A valine on a strand of quinol monooxygenase YgiN sat at the heart of the target site, offering a hydrophobic side chain for packing and a backbone for hydrogen bonding. The binder was a nanobody.

Target sequence: MTIPLVAIFVAKPGAEEKLETLFRGAIATTLKEEGCISYQLNRDLDQPRRFVWTEEWESRELLDKHIAAPHITALLTEIPDLVESAEVIPLGKIDGGAA

Starting nanobody: EVQLVESGGGVVQPGGSLRLSCAASGFTISYRILYWYRQAAGIERELIAAIALTAPIKYVDSVKGRFTISRDNSENTMYLQMNSLRAEDTGLYYCATLGWPRGRGGGRYWGQGTLVTVSS

Modelled complex:
């Protein structure tokens, strides 16, 4: 069963552009990873400092491998300086979605 | 209420070892990024180690090979094993996590700190 995931990051005031640049740098490599079904960076339309990742992974093991990947661990070391709040929410599908 | 409580600090001779604990309450640590910082006298608090879900993600060069960050999700606790301690490791050690996006738009949760003194 695939694993949907939402990750929410709120940039510190003034760090929005820097955080977006950092996040954009992870996309191409992540999309090539085994188990990456989707990896979308979004911005909250009403809160400009809030970024939301919407992701889907083939398995928990492949999600965990992604989080430990060098490009992600390097990104995560920058987070304390750029981000004031964060939450990662792995999900279980209940119903809906397109075929 | 979100709280972090550090423990395990003390006085130790150079070359000695200490193990710090950071007990979390009010949230589960499972998918959090957790951090150890230290603050020596006259210096800003510095990040020294970080751990993500499954693996350590950062050690600063001055502790690499000597300190090990870990966690036990079933005990909701993060650890810092400190070996081969040096005088320059003396300081107040804090654990931290980022705030949650809900409510006010910011903040970091800190513990109160645990003091490590390395002296002969």
């Amino acid at each position: 069963m695939t694993i949907p995931l939402v990750a929410i990051f709120v940039a510190k005031p003034g760090a929005e552009e820097k955080l977006e640049t950092l996040f954009r740098g992870a996309i191409a490599t992540t999309l090539k990873e085994e188990g990456c079904i989707s990896y979308q960076l979004n911005r909250d339309l009403d809160q400009p400092r809030r970024f939301v990742w919407t992701e889907e992974w083939e398995s928990r093991e492949l999600l965990d491998k992604h989080i430990a990947a060098p490009h992600i661990t390097a990104l995560l070391t920058e987070i304390p300086d750029l981000v004031e709040s964060a939450e990662v929410i792995p999900l279980g599908k209940i119903d809906g979605g397109a075929a | 209420e979100v709280q972090l409580v550090e423990s395990g600090g003390g006085v130790v001779q150079p070359g000695g070892s200490l193990r710090l604990s950071c007990a979390a309450s009010g949230f589960t640590i499972s998918y959090r990024i957790l951090y150890w910082y230290r603050q020596a006298a006259g210096i800003e608090r510095e990040l020294i180690a970080a751990i993500a879900l499954t693996a350590p993600i950062k050690y600063v060069d001055s502790v690499k090979g000597r300190f090990t960050i870990s966690r036990d999700n079933s005990e909701n606790t993060m650890y810092l094993q400190m070996n081969s301690l040096r005088a320059e490791d003396t300081g107040l050690y804090y654990c931290a996590t980022l705030g949650w996006p809900r409510g006010r738009g910011g903040g970091r949760y800190w513990g109160q700190g645990t003091l490590v003194t390395v002296s002969s």

That valine, V88, lay near the target's helical residues I67, L76 and P80. The nanobody began with CDR1 spanning strand and helices, CDR2 on the helices, and CDR3 mainly along the strand. Numbering runs sequentially along each chain, not by an antibody scheme. All structures, and all verdicts on whether binding rose, fell or held, came from computation rather than measurement.

## Step 1: All three loops

R32K + L53F + P101L came out behind the starting design in the prediction. K32 lost arginine's hydrogen bond to the target's A86 backbone, and F53 kept target I67 but lost D64. L101 only grazed target S85, whereas proline had rested against the strands and hydrogen-bonded to R50. Any of these losses could have mattered.

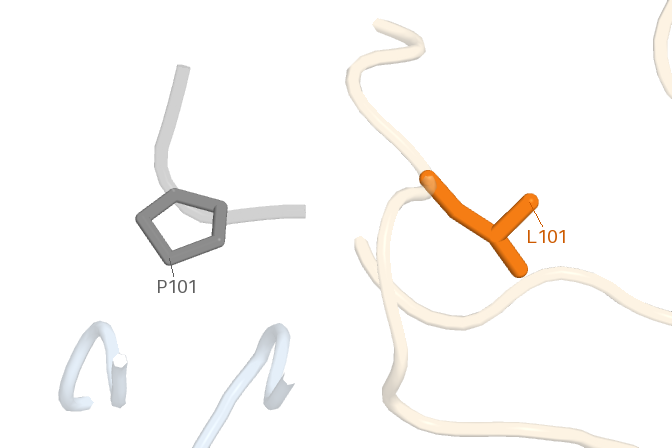
P101L, with the old binder laid onto the new pose, the old side chain gray and the new orange; target residues, blue in close-ups, were too distant to draw. Here and below, any dashes link polar atoms that lie close in one sampled model; some don't hold up in repeat predictions, and the text doesn't count them.

## Step 2: Position 100

With W100P, the modelled interaction got stronger, and this became the current lead. Proline lay against target E87, as tryptophan had, while binder R108 gained a hydrogen bond to the target's V83 backbone. Proline restricts backbone motion and may have steadied CDR3.

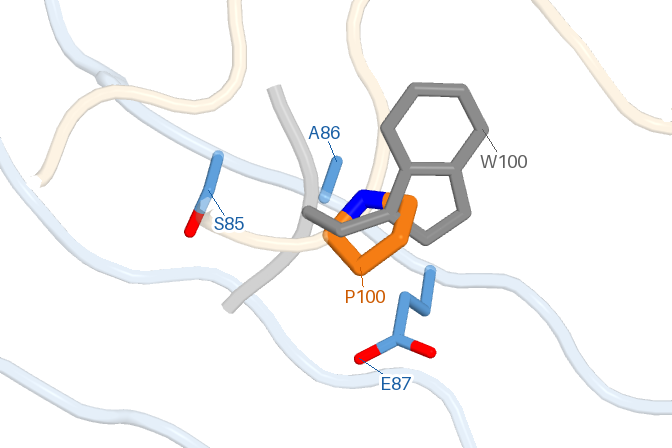
W100P beside target S85, A86 and E87.

## Step 3: Positions 54, 100 and 108

T54E + P100W + R108Q made the modelled interface deteriorate. E54 only brushed target R60, W100 lacked proline's contact with target E87, and Q108 gave up arginine's hydrogen bonds to the target backbone at P80 and V83. The pose also shifted.

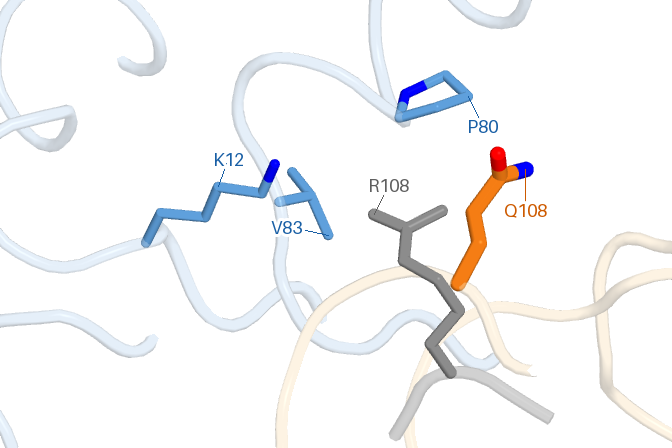
R108Q with target K12, P80 and V83.

## Step 4: Tyrosine in CDR3

P100Y weakened the modelled interaction. Tyrosine still met target E87, but binder G107 lost its backbone hydrogen bond with target E84. Both aromatics had now trailed proline, suggesting that loop shape mattered more here than side-chain area.

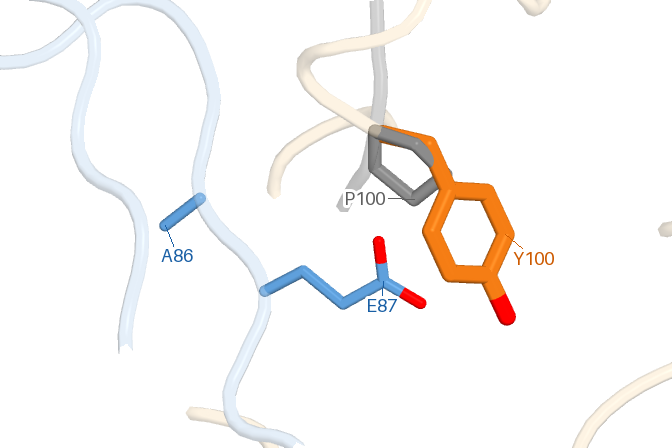
P100Y beside target A86 and E87.

## Step 5: Positions 33 and 101

I33W + P101V improved the modelled interface and was carried forward. In CDR1, isoleucine had touched target L76 alone. Tryptophan also reached target F9, I79, P80, A86 and V88, and hydrogen-bonded to the L76 backbone. V101 lost proline's contact with target S85. The indole plausibly suited this hydrophobic patch, although the step did not separate the two mutations.

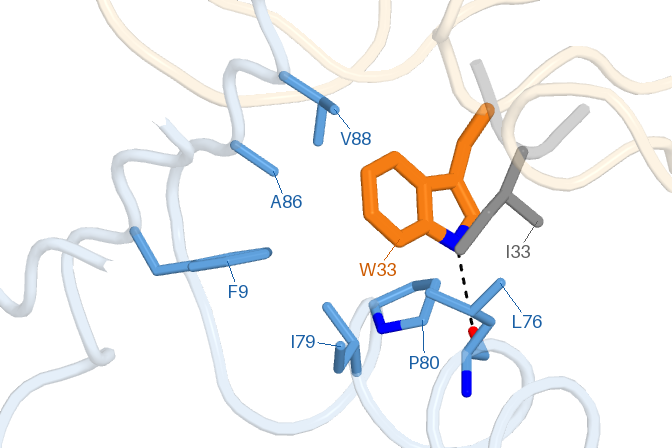
I33W among target F9, L76, I79, P80, A86 and V88.

## Step 6: Positions 31, 53 and 99

Y31R + L53T + G99L fell far behind in the prediction, and no reliable pose emerged. In the current lead, Y31 lay against target R60, L63, I67, V88 and P90, L53 covered target I67, L76 and V88, and G99 paired backbones with target A86. Added charge, lost hydrophobic surface or crowding at the strand could each have been responsible.

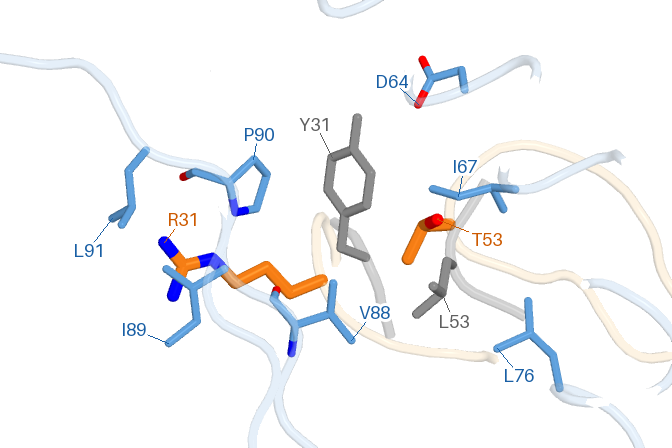
Y31R + L53T laid onto the earlier pose, near target D64, I67, L76, V88 and P90.

## Step 7: Two CDR1 tyrosines

The modelled interaction got much weaker with Y31W + Y35A. Y31 had hydrogen-bonded to target D64, while Y35 had only skimmed target P80. Tryptophan may have been too bulky, but the binder could not be placed with confidence, leaving no new contacts to inspect.

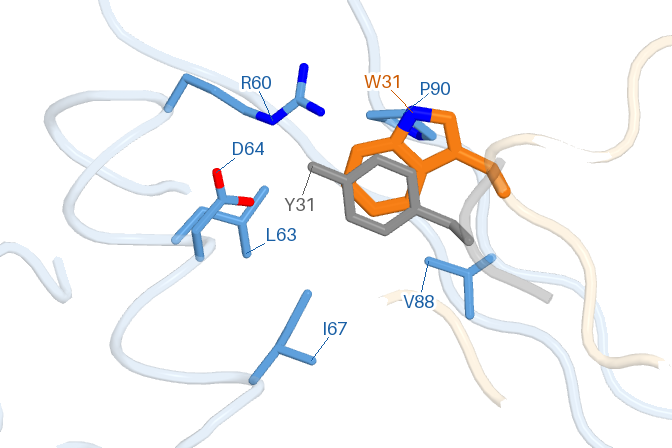
Y31W with target R60, L63, D64, I67, V88 and P90.

## Step 8: Positions 31 and 98

Under Y31F + L98G, the modelled interface deteriorated sharply, again without a dependable pose. Phenylalanine lacked the hydroxyl for bonding to target D64. Glycine removed a side chain that had lightly touched target V83, E84 and A86, and may have loosened CDR3.

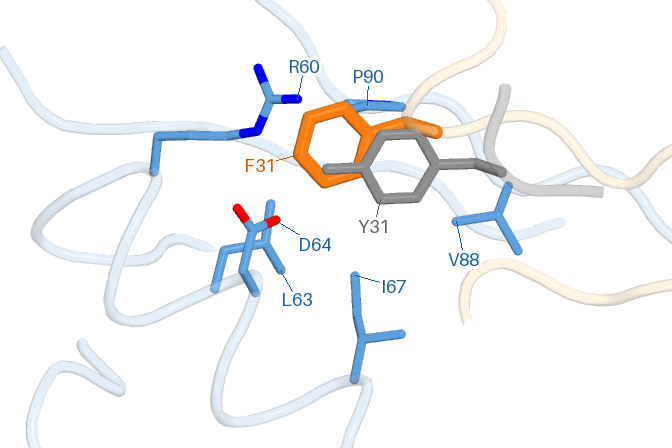
Y31F with target R60, L63, D64, I67, V88 and P90.

## Step 9: Positions 31, 33 and 55

Y31H + W33I + A55V came out ahead in the prediction and became the current lead. H31 left the target's helix to lie against V88 and I89, forming a backbone hydrogen bond with V88. The restored I33 kept only target V88 from tryptophan's broad patch. In CDR2, V55 settled onto target D64, I67 and A68, where alanine had made only glancing contact. Strand pairing and helix packing together may have outweighed losing the indole.

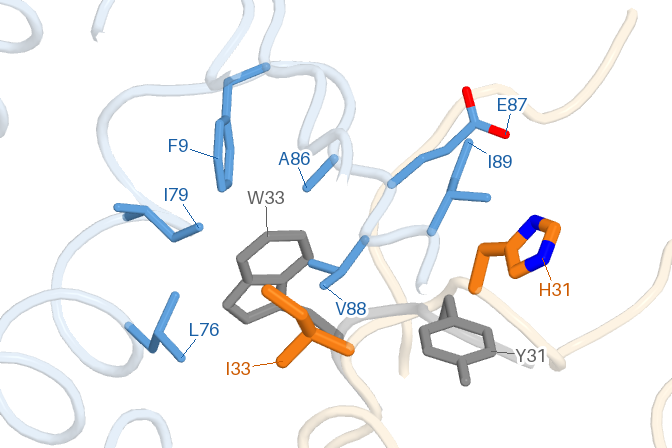
Y31H + W33I, with the old binder laid onto the new pose, near target F9, L76, V88 and I89.

## Step 10: Along CDR1

H31N + I33V + Y35N greatly weakened the modelled interaction. N31 preserved histidine's contacts, but V33 no longer reached target V88. N35 lost tyrosine's packing against target P80 and its hydrogen bond to the L76 backbone. The shorter side chains at 33 and 35 probably left gaps.

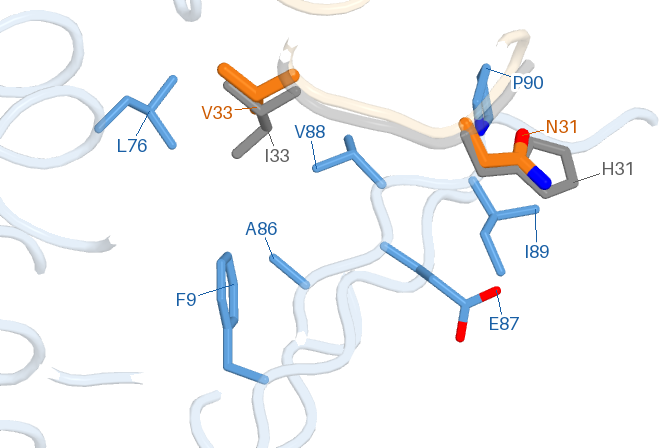
H31N + I33V near target F9, L76, V88 and I89.

## Step 11: Positions 31 and 107

H31M + G107H finished behind the current lead in the prediction. M31 kept the backbone bond with target V88 but traded packing there for E87. H107, like glycine, hardly met the target. These small differences did not clearly explain the result.

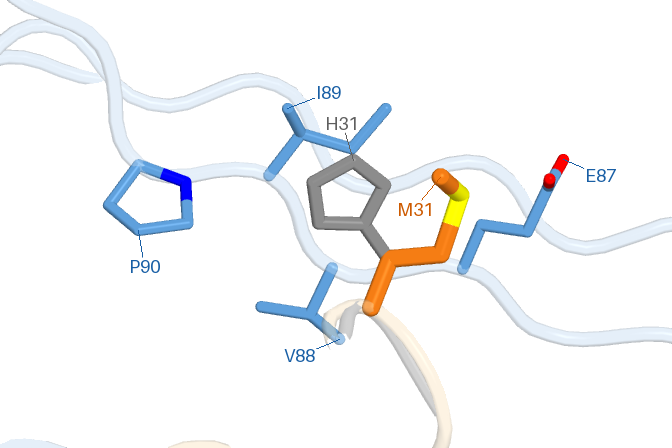
H31M beside target E87, V88, I89 and P90.

## Step 12: Position 57

With I57N, the modelled interface deteriorated. Isoleucine in CDR2 had rested on target T73 and L76, whereas asparagine touched target I67 and made a backbone hydrogen bond to T73. That polar contact apparently did not repay the lost hydrophobic packing.

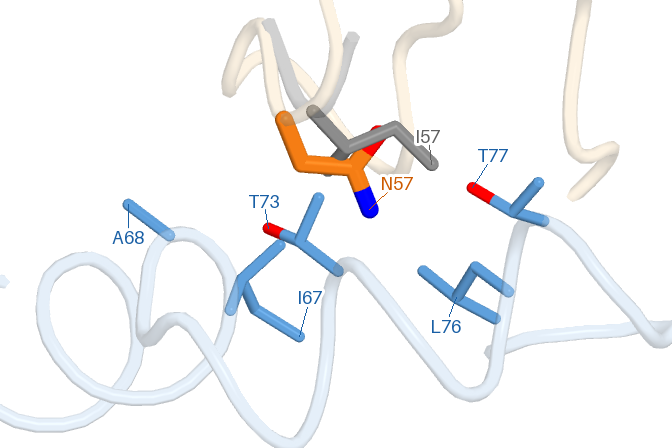
I57N among target I67, A68, T73, L76 and T77.

## Step 13: Two CDR3 positions

P100N + G107D left the modelled interaction about the same and was not kept. N100 exchanged packing on target E87 for a backbone bond with E84. D107 formed a salt bridge with target K12 but approached the like-charged D81, and binder G99 lost its backbone bonds to target E84 and A86. Gains and losses seemed to cancel.

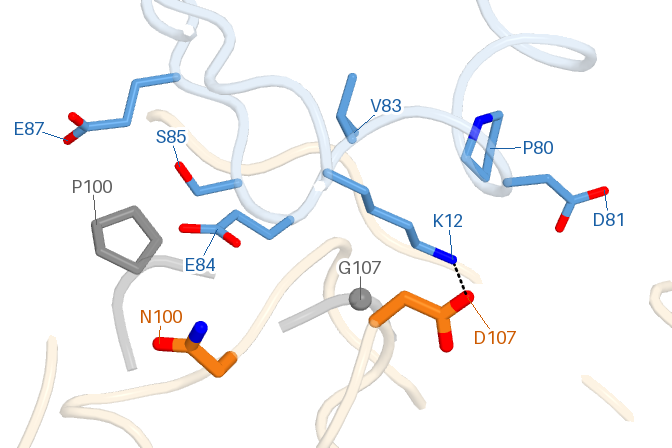
P100N + G107D near target K12, D81, E84 and E87.

## Step 14: Positions 31 and 55

The modelled interaction got weaker with H31T + V55Y. T31 retained histidine's strand contacts and added a hydrogen bond to target E87. Y55 kept target A68 but lost D64 and I67, so the ring may have fitted the helix less well than valine.

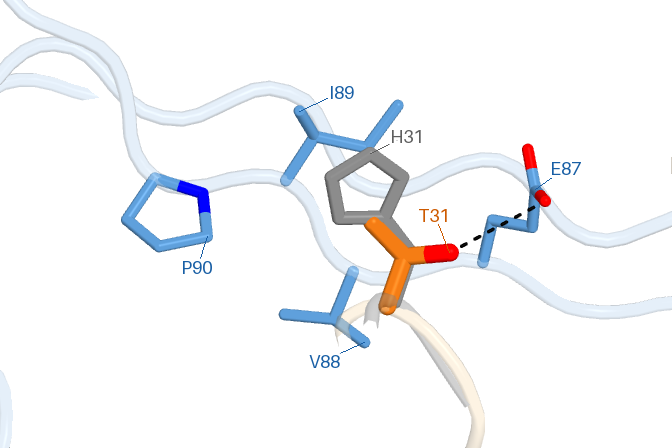
H31T beside target E87, V88, I89 and P90.

## Step 15: Position 101

V101P came out roughly level in the prediction, and valine stayed. Neither residue held a steady target contact in this comparison, while the backbone bond with target A86 passed from binder G99 to L98. CDR3 appeared to accommodate either residue.

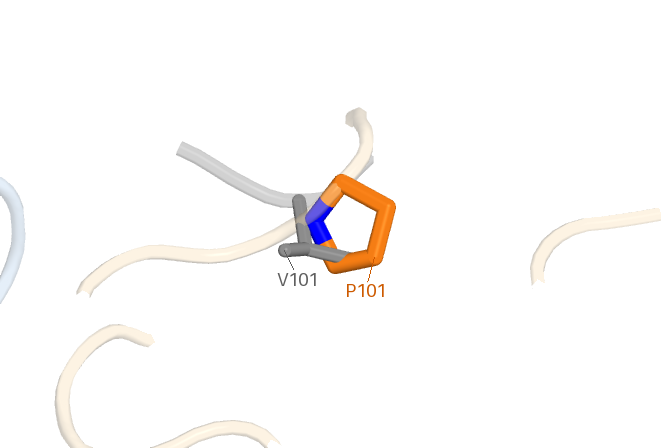
V101P, with no target residue near enough to draw.

## Step 16: CDR1 and CDR2

H31Y + V55G made the modelled interface deteriorate severely. Tyrosine hydrogen-bonded to target R60 and D64 but gave up the backbone pairing with V88, and glycine lost valine's hold on the helix. The pose shifted, taking binder I33 and L53 off target V88. Earlier leads had carried Y31, so any cost of tyrosine probably depended on its neighbours.

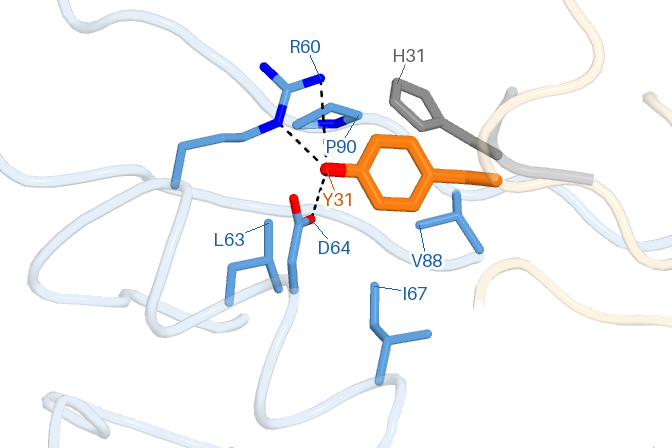
H31Y, with the old binder laid onto the new pose, near target R60, D64, I67 and V88.

## Step 17: Position 52

A52V strengthened the modelled interaction and joined the current lead. Alanine had scarcely reached target I67 and L76, while valine pressed against both and against V88. This lone CDR2 mutation probably filled a hydrophobic space between the helices and the strand.

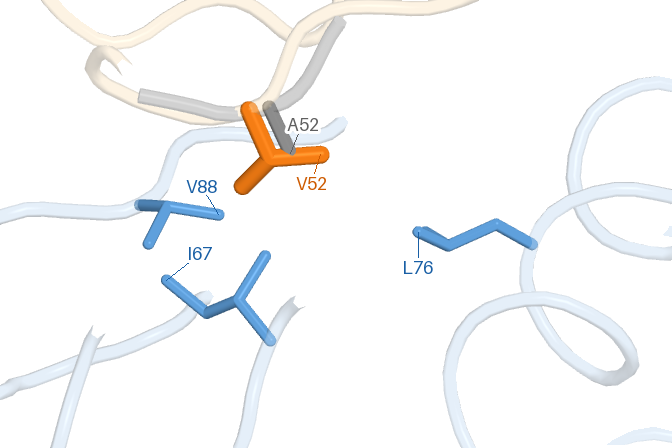
A52V among target I67, L76 and V88.

## Step 18: Positions 31 and 32

H31A + R32N came out behind in the prediction. A31 kept the backbone bond with target V88 but lost packing against V88 and I89. N32 surrendered arginine's salt bridge with target E87 and only grazed A86. Either loss could account for the result.

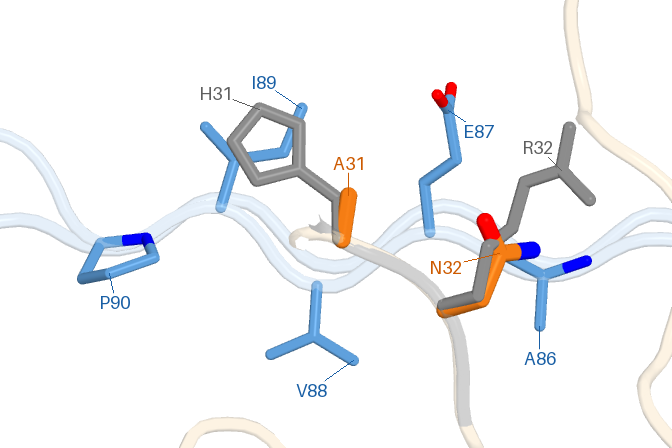
H31A + R32N beside target A86, E87, V88, I89 and P90.

## The resulting design

The best design, from step 17, carried Y31H + A52V + A55V + W100P + P101V. It came out far ahead of the start in the prediction, with a confidently modelled interface.

Final sequence: EVQLVESGGGVVQPGGSLRLSCAASGFTISHRILYWYRQAAGIERELIAAIVLTVPIKYVDSVKGRFTISRDNSENTMYLQMNSLRAEDTGLYYCATLGPVRGRGGGRYWGQGTLVTVSS

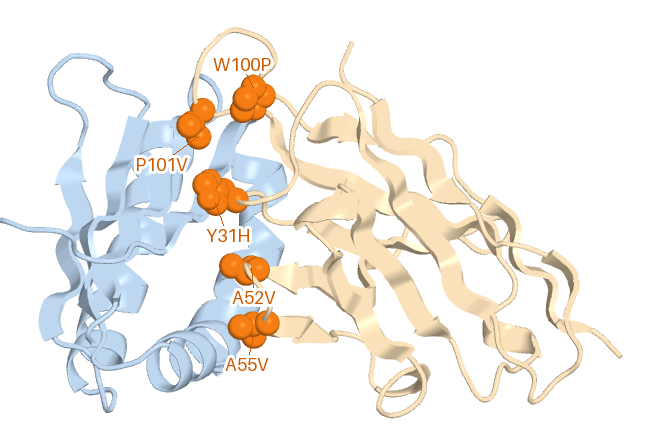
The whole final complex, with the target pale blue, the binder pale orange and side chains differing from the start as orange spheres.

On the target's hydrophobic surface around I67, L76 and V88, the predictions favored branched nonpolar side chains at binder positions 33, 52, 53, 55 and 57, although tryptophan also fitted at 33 in an earlier lead. Single mutations supported V52 and I57 most directly. Binder Y35 extended this patch to target P80.

Along the target strand from E84 to I89, they favored backbone pairing through binder H31, G99 and G107, with proline at 100 and either valine or proline at 101. Binder R32 and R108 added salt bridges to target E87 and D81, respectively. Histidine at 31 belonged to the best combination but was never tested alone.

The predictions disfavored aromatics at binder position 100, asparagine at 57, and combinations that stripped side-chain bulk from 35, 55 or 98. Overall, they favored snug hydrophobic packing beside a paired strand over new polar contacts gained at the expense of either.